The target is a DUF1905 domain-containing protein from Alphaproteobacteria, possibly one domain of a longer chain, and the binder is a nanobody.

Target: MAEGFTFTARILRKEAFLPRYVVVKPEFVLGRTGSFAALVSLNGSAPFARTVHPWGKGSEAFFFNLTEPQCRKAGVDTGSVCEVRVEPLDR

Starting nanobody: QVQLQESGGGLVQAGGSLRLSCAVSGITFSDAVMYWYRQAPGKQRELVAIIYSDGITDYADSAKGRFTISRDNTKNTVYLQMDNLKPEDTAVYYCNAMNLDNLYWGQGTQVTVSS

In silico complex, binder last:
């Protein structure tokens, strides 16, 4: 089981019709080359499942999308700065 | 210059199938996250499907089980296979390419599903 991690991030969105997302900096995903399933918690809220995806070769960062209900339940929106907990589920 | 060109739209009877294509140039296609979204007359744009740089996919509820997004990195092309089409699927379908810094847009292709 990969160890979980916590960081502060801003909730981002490129367009109103696209999902909100969070960038996961390279230092938290060292050694990973592909997407992985995780439990995510925002500001200590109830965790929910997301897949964490690589951006691609031009960036070492990963990201995951957020649904509108996930944001609403956590009390966050585009531009919010929040504490993000990620617990990888791959074994 | 980055270009995204959709094709494959048209008129089809309900229950039929269409395959949309989006040819991409001017970026490293294998690194891009590709999206299909649609906009029906009088409605807001809505996400249909995502295919990530490593081939993992995600679908809106309205598309699950009927639509399949895929990519061919040797042809720099993303596809949307649409099966069991319904009149509610009538819309202009757009592809997008996204990286960390940029979002690139296609011009759209019309899909019309008649009853």
């Amino acid at each position: 089981m990969a160890e979980g991690f916590t960081f502060t991030a801003r909730i981002l969105r490129k367009e109103a019709f696209l999902p909100r997302y969070v960038v996961v900096k390279p230092e938290f995903v060292l050694g990973r080359t592909g997407s992985f399933a995780a439990l995510v918690s925002l500001n200590g809220s109830a965790p929910f499942a997301r897949t964490v995806h690589p951006w691609g070769k031009g960036s070492e960062a990963f990201f995951f999308n957020l649904t509108e209900p996930q944001c609403r339940k956590a009390g966050v929106d585009t531009g919010s700065v929040c504490e993000v907990r990620v617990e990888p589920l791959d074994r | 210059q980055v270009q995204l060109q959709e094709s494959g739209g048209g008129l089809v009877q309900a229950g039929g199938s269409l395959r949309l294509s989006c040819a991409v140039s001017g970026i490293t296609f294998s690194d891009a996250v590709m999206y299909w979204y649609r906009q029906a007359p009088g409605k807001q744009r809505e996400l249909v499907a995502i295919i990530y740089s490593d081939g993992i996919t995600d679908y809106a509820d309205s598309a699950k089980g009927r639509f399949t997004i895929s990519r061919d990195n040797t042809k720099n092309t993303v596809y949307l296979q649409m099966d069991n089409l319904k009149p509610e699927d009538t819309a202009v379908y757009y592809c997008n390419a996204m990286n960390l810094d940029n979002l690139y847009w296609g011009q759209g292709t019309q899909v019309t599903v008649s009853s």

The site combines strand residues, including V23, H53 and F63, with loops around K14–P19 and W55–S59. Numbering is sequential along each chain, rather than by antibody convention. All structures and outcomes here are computed predictions, untested by experiment. Each variant is compared with the parent, the best design so far. The starting nanobody has no reliably modelled binding position.

If the binder takes on S30→L/D54→A, its engagement with the target will likely be enhanced. A defined complex appears, with a hydrogen bond between the backbones of L30 in CDR1 and target K57. A54 in CDR2 makes no lasting contact. Neither swap can be credited alone, and this variant becomes the parent.

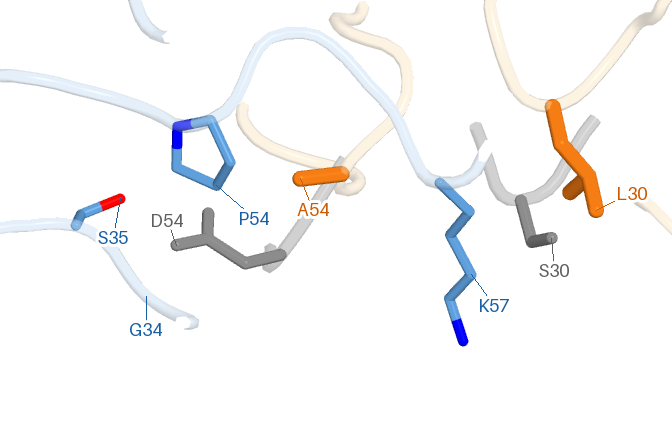
S30→L/D54→A near target S35, P54 and K57, with old side chains gray, new ones orange and target residues blue. Each close-up shows one of several predicted models, with close polar atoms joined by dashes; the discussion ignores those that don't recur across predictions.

As a result of D31→S/L100→I, much predicted affinity is lost. The parent's D31 hydrogen-bonds to target W55 and the backbone of K57–S59, while L100 in CDR3 rests against target W55. The variant finds no settled position, and either swap could be responsible.

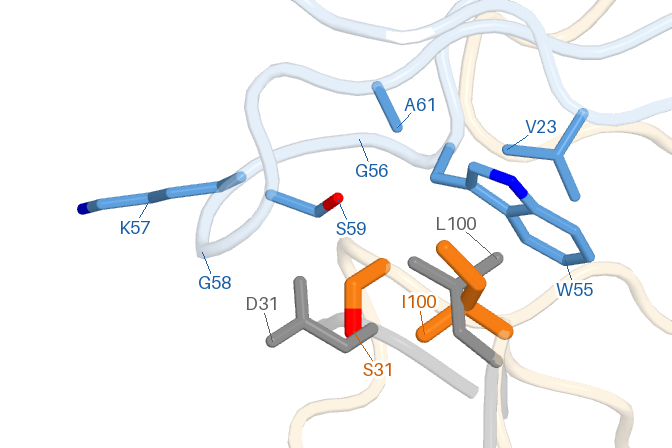
D31→S/L100→I beside target V23 and W55–S59.

Once L30→W/D31→R/S53→I/M98→P is introduced, the modelled interaction weakens sharply, leaving no dependable complex. Isoleucine lacks the hydroxyl with which S53 bonds to the target's W55 and G56 backbone, and proline replaces a methionine lying against target K14. Arginine may also be unwelcome beside the target's positive K57.

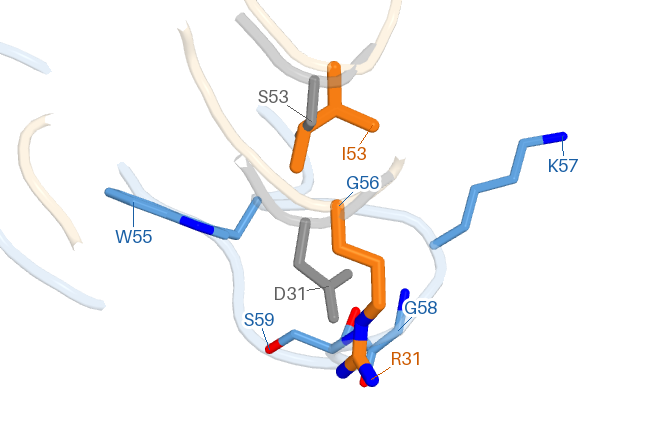
D31→R/S53→I laid onto the parent's pose, with target W55–S59.

Introduce L30→I/L100→V and what you get is a steep decline in predicted binding. Both leucines hydrogen-bond through their backbones, to target K57 and K14 respectively, and any of these residues could in principle do so. Yet the placement becomes uncertain, a result the contacts do little to explain.

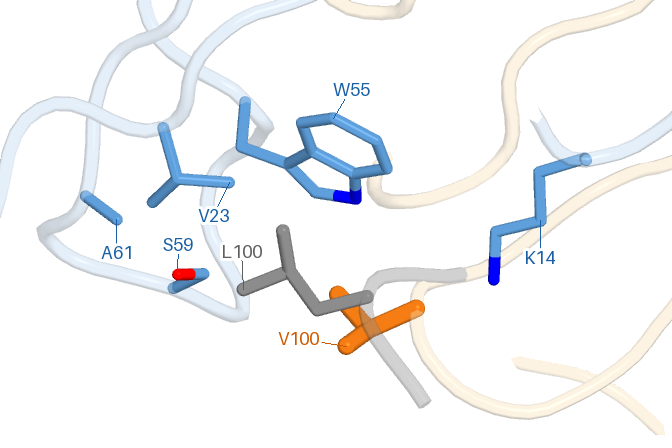
L100→V near target K14, V23 and W55.

In brief, L100→I/D101→I is predicted to be much worse. The parent's D101 only grazes target K14, so little direct contact is at stake there. Still, with these neighboring CDR3 isoleucines, this parent no longer docks convincingly.

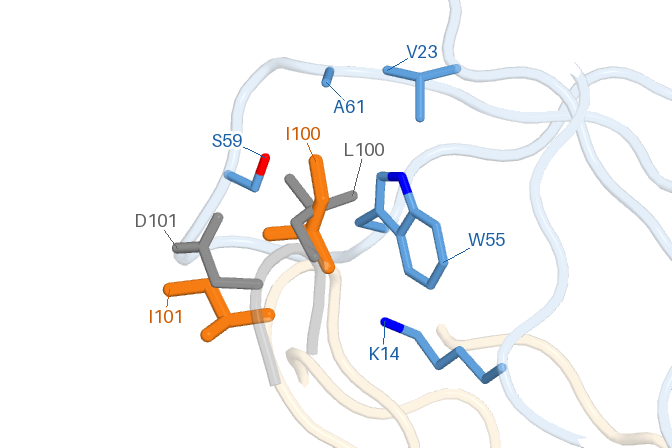
L100→I/D101→I near target K14, V23 and W55.

If the binder takes on V33→D/A54→D/M98→F/N99→D, its engagement will likely be severely impaired. No clear binding position survives. One new carboxylate replaces the valine touching target W55, plausibly a poor exchange beside an indole ring. The swaps at 98 and 99 also alter residues that meet target K14, so the cause stays open.

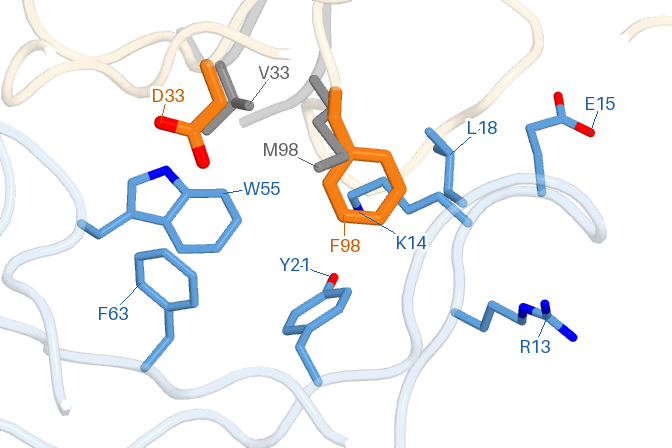
V33→D/M98→F laid onto the parent's pose, with target K14, L18, W55 and F63.

With D31→S/D101→I, predicted affinity falls a long way. The carboxylate that bonds to the target's K57–S59 backbone is again removed, together with a charge near target K14, and the binder cannot be placed with confidence.

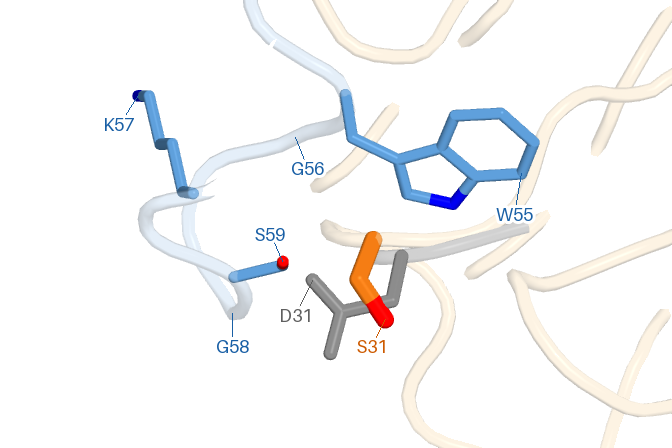
D31→S beside target W55–S59.

Once D31→S/A32→V is introduced, the modelled interaction strengthens greatly, and this variant becomes the parent. S31 gives up the aspartate's hydrogen bonds and leans on target K57, while V32 brushes target W55. Elsewhere, binder V33, L47 and Y52 gain contacts with target F63, P19 and H53 respectively. Binder Y35 leaves target F17, L47 leaves L18, and R45 loses its salt bridge to E15. The nanobody seems to reseat itself, and D31 proves dispensable in this setting.

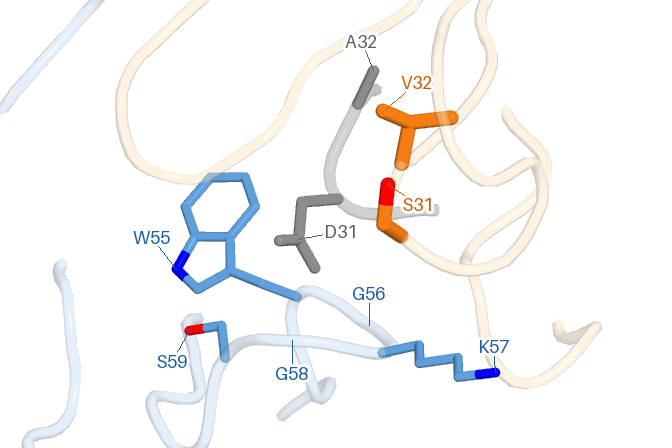
D31→S/A32→V beside target W55–S59.

Introduce S31→E/Y52→I/N96→T/L103→I and expected binding drops steeply, with no trustworthy complex. In CDR2, Y52 lies against target H53 and F63 and hydrogen-bonds to N65; isoleucine offers neither ring nor hydroxyl. That is one plausible cause, though the other swaps change residues facing target K57, F17 and the K14 loop.

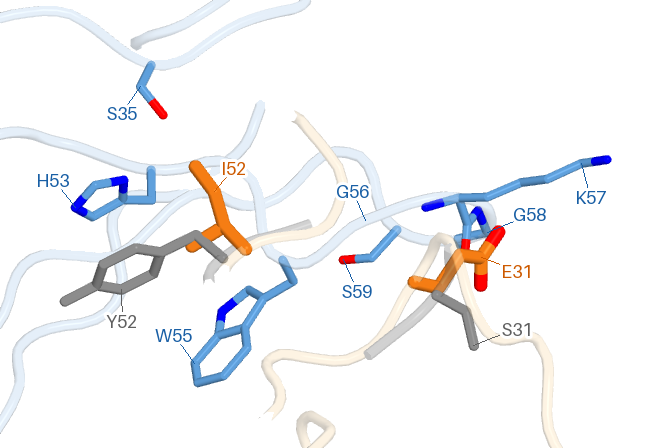
S31→E/Y52→I laid onto the parent's pose, with target H53, W55 and K57.

The prediction for V32→I/L103→Y is much worse, although a complex still forms. I32 skims target W55 as valine does. Y103 keeps the leucine's contacts with target K14, E15 and L18 and adds a hydrogen bond to E15. However, binder V33 loses target W55, and contacts around target L18 and P19 are reshuffled. The larger side chains may shift the fit at a cost that the new bond cannot repay.

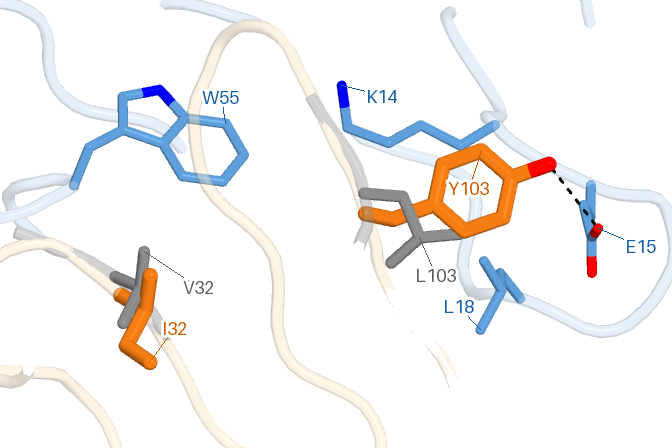
V32→I/L103→Y with target K14, E15, L18 and W55.

If the binder takes on Y52→T/A54→S, its engagement will likely be badly impaired. Threonine is probably too short to span target H53 and F63, and serine adds polarity where A54 now rests on target P54. The modelled placement becomes unreliable.

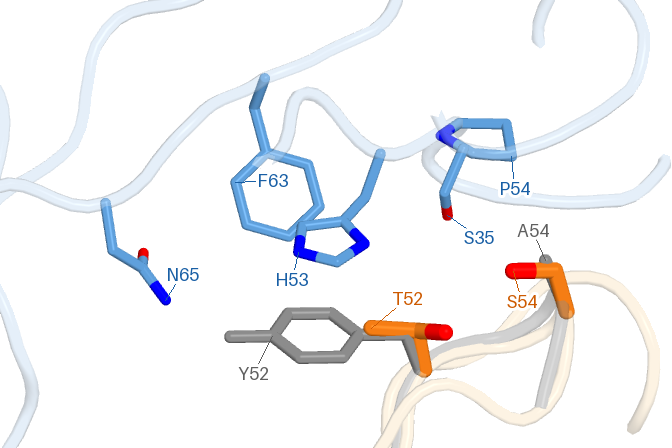
Y52→T/A54→S laid onto the parent's pose, with target H53, P54, F63 and N65.

As a result of Y52→F/I56→Q/L100→I/D101→I, predicted affinity is gained, and this variant becomes the parent. F52 keeps its ring against target H53 and F63 without the hydrogen bond to N65. Q56 retains target H53 and also reaches S35. I100 preserves the leucine's contacts with target K14, V23 and W55, and I101 remains peripheral. Binder Y35 regains target F17 and N99 bonds to K14, while V33 and M98 let go of target W55, and L103 of L18. The same isoleucine pair fares badly in an earlier parent, so its effect appears to depend on the surrounding sequence.

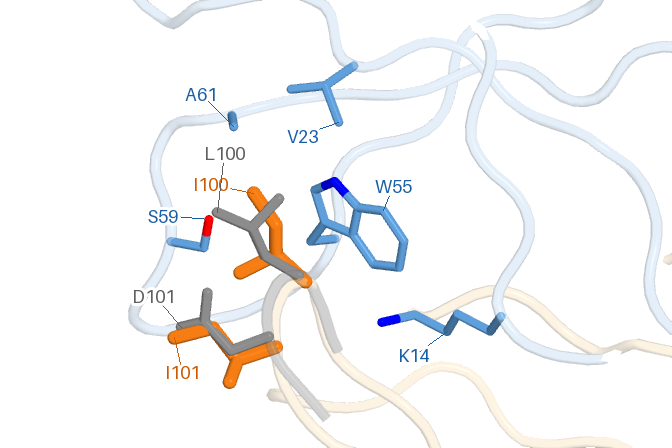
L100→I/D101→I near target K14, V23 and W55.

Once I100→L/L103→V is introduced, the modelled interaction weakens considerably. L100 makes the same contacts as isoleucine, but the shorter V103 trades target E15 for L18. Binder Y35 loses target F17 and L18, and L47 loses P19. Gains elsewhere, including M98 against target W55, apparently do not offset this looser hold on the F17 loop.

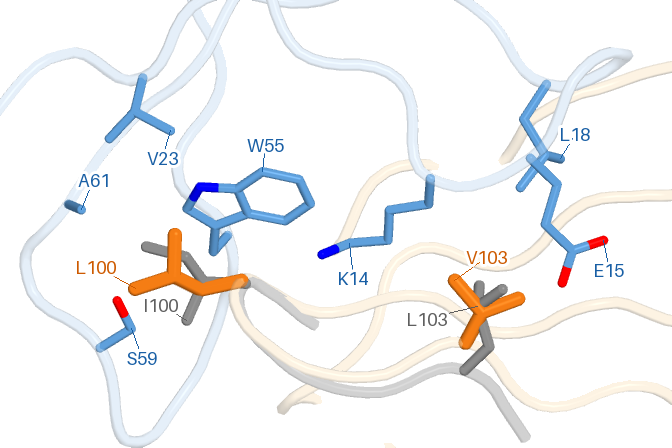
I100→L/L103→V with target E15, L18, V23 and W55.

Introduce F52→L/I101→S and what you get is a large decline in predicted binding, with no definite position on the target. I101 has only a glancing contact with target K14, which makes the missing ring against target H53 and F63 the likelier cause. Leucine is hydrophobic too, so a flat aromatic shape may be what matters.

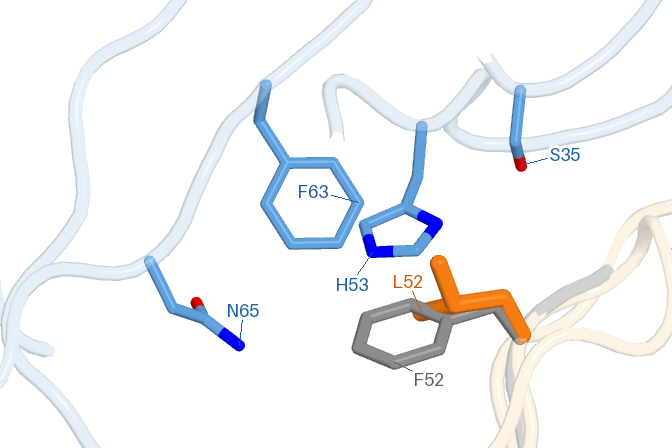
F52→L laid onto the parent's pose, with target H53 and F63.

In short, L30→A/I100→L is predicted to be far worse, and the complex loses definition. Alanine could still make the backbone bond to target K57, and leucine at 100 reaches target V23 and W55 in other variants. The contacts leave this result unexplained.

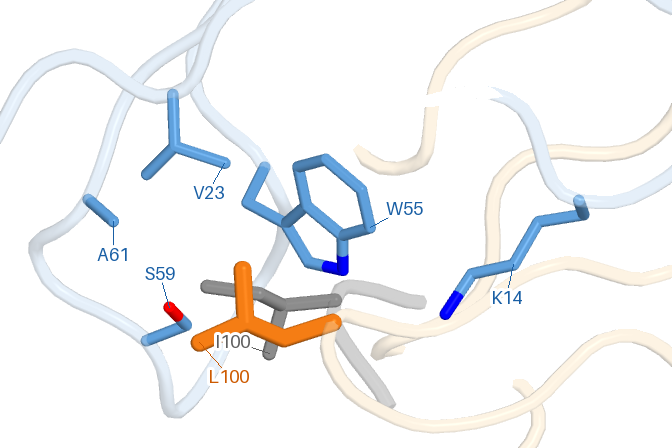
I100→L near target K14, V23 and W55.

If the binder takes on N99→D/I100→R/N102→T/L103→E, its engagement will likely be greatly impaired, with no credible docking. Arginine brings charge to the nonpolar contact with target V23 and W55, and glutamate replaces a leucine beside the target's negative E15. Either could contribute, as could the swaps at 99 and 102 next to target K14.

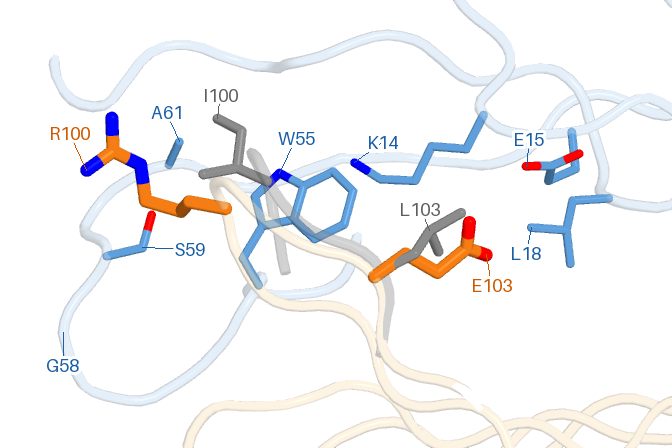
I100→R/L103→E laid onto the parent's pose, with target K14, E15 and W55.

The best design carries S30→L/D31→S/A32→V/Y52→F/D54→A/I56→Q/L100→I/D101→I. It is predicted to bind far better than the starting nanobody, through a confidently modelled interface.

Final nanobody: QVQLQESGGGLVQAGGSLRLSCAVSGITFLSVVMYWYRQAPGKQRELVAIIFSAGQTDYADSAKGRFTISRDNTKNTVYLQMDNLKPEDTAVYYCNAMNIINLYWGQGTQVTVSS

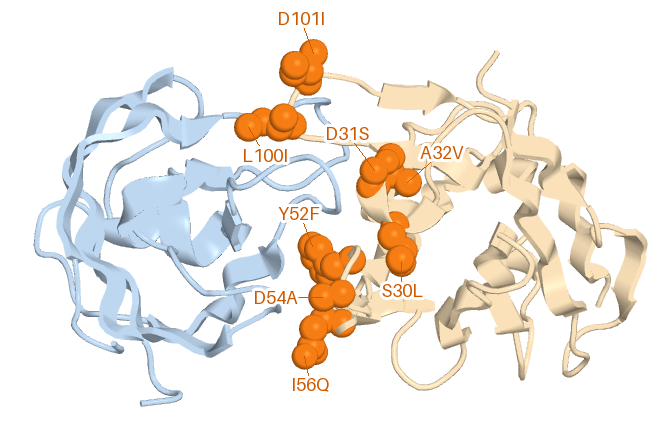
The whole final complex, with the target pale blue, the binder pale orange and side chains that differ from the start as orange spheres.

The predictions favor an aromatic ring at binder position 52 against target H53 and F63, with V33 also touching F63 and Q56 reaching S35 and H53. Small residues suit the neighboring surface: binder S53 hydrogen-bonds to the target's P54 and W55 backbone, and A54 rests on P54. In CDR1, L30 and S31 hold target K57.

In CDR3, they favor a branched hydrophobic residue at 100, here isoleucine, against target V23 and W55. Binder positions 99 and 100 make backbone bonds to target K14, flanked by M98 and L103. Binder Y35 and framework residues Y37, L47 and W105 supply nonpolar surface for target F17–P19, while R45 forms a salt bridge with target E15.

The models discourage nonaromatic residues at 52, replacing the leucines at 30 and 103, and charge at 33 or 100. Every variant combines swaps, so these preferences are inferences, and a swap that fares poorly in one combination may be favored in another.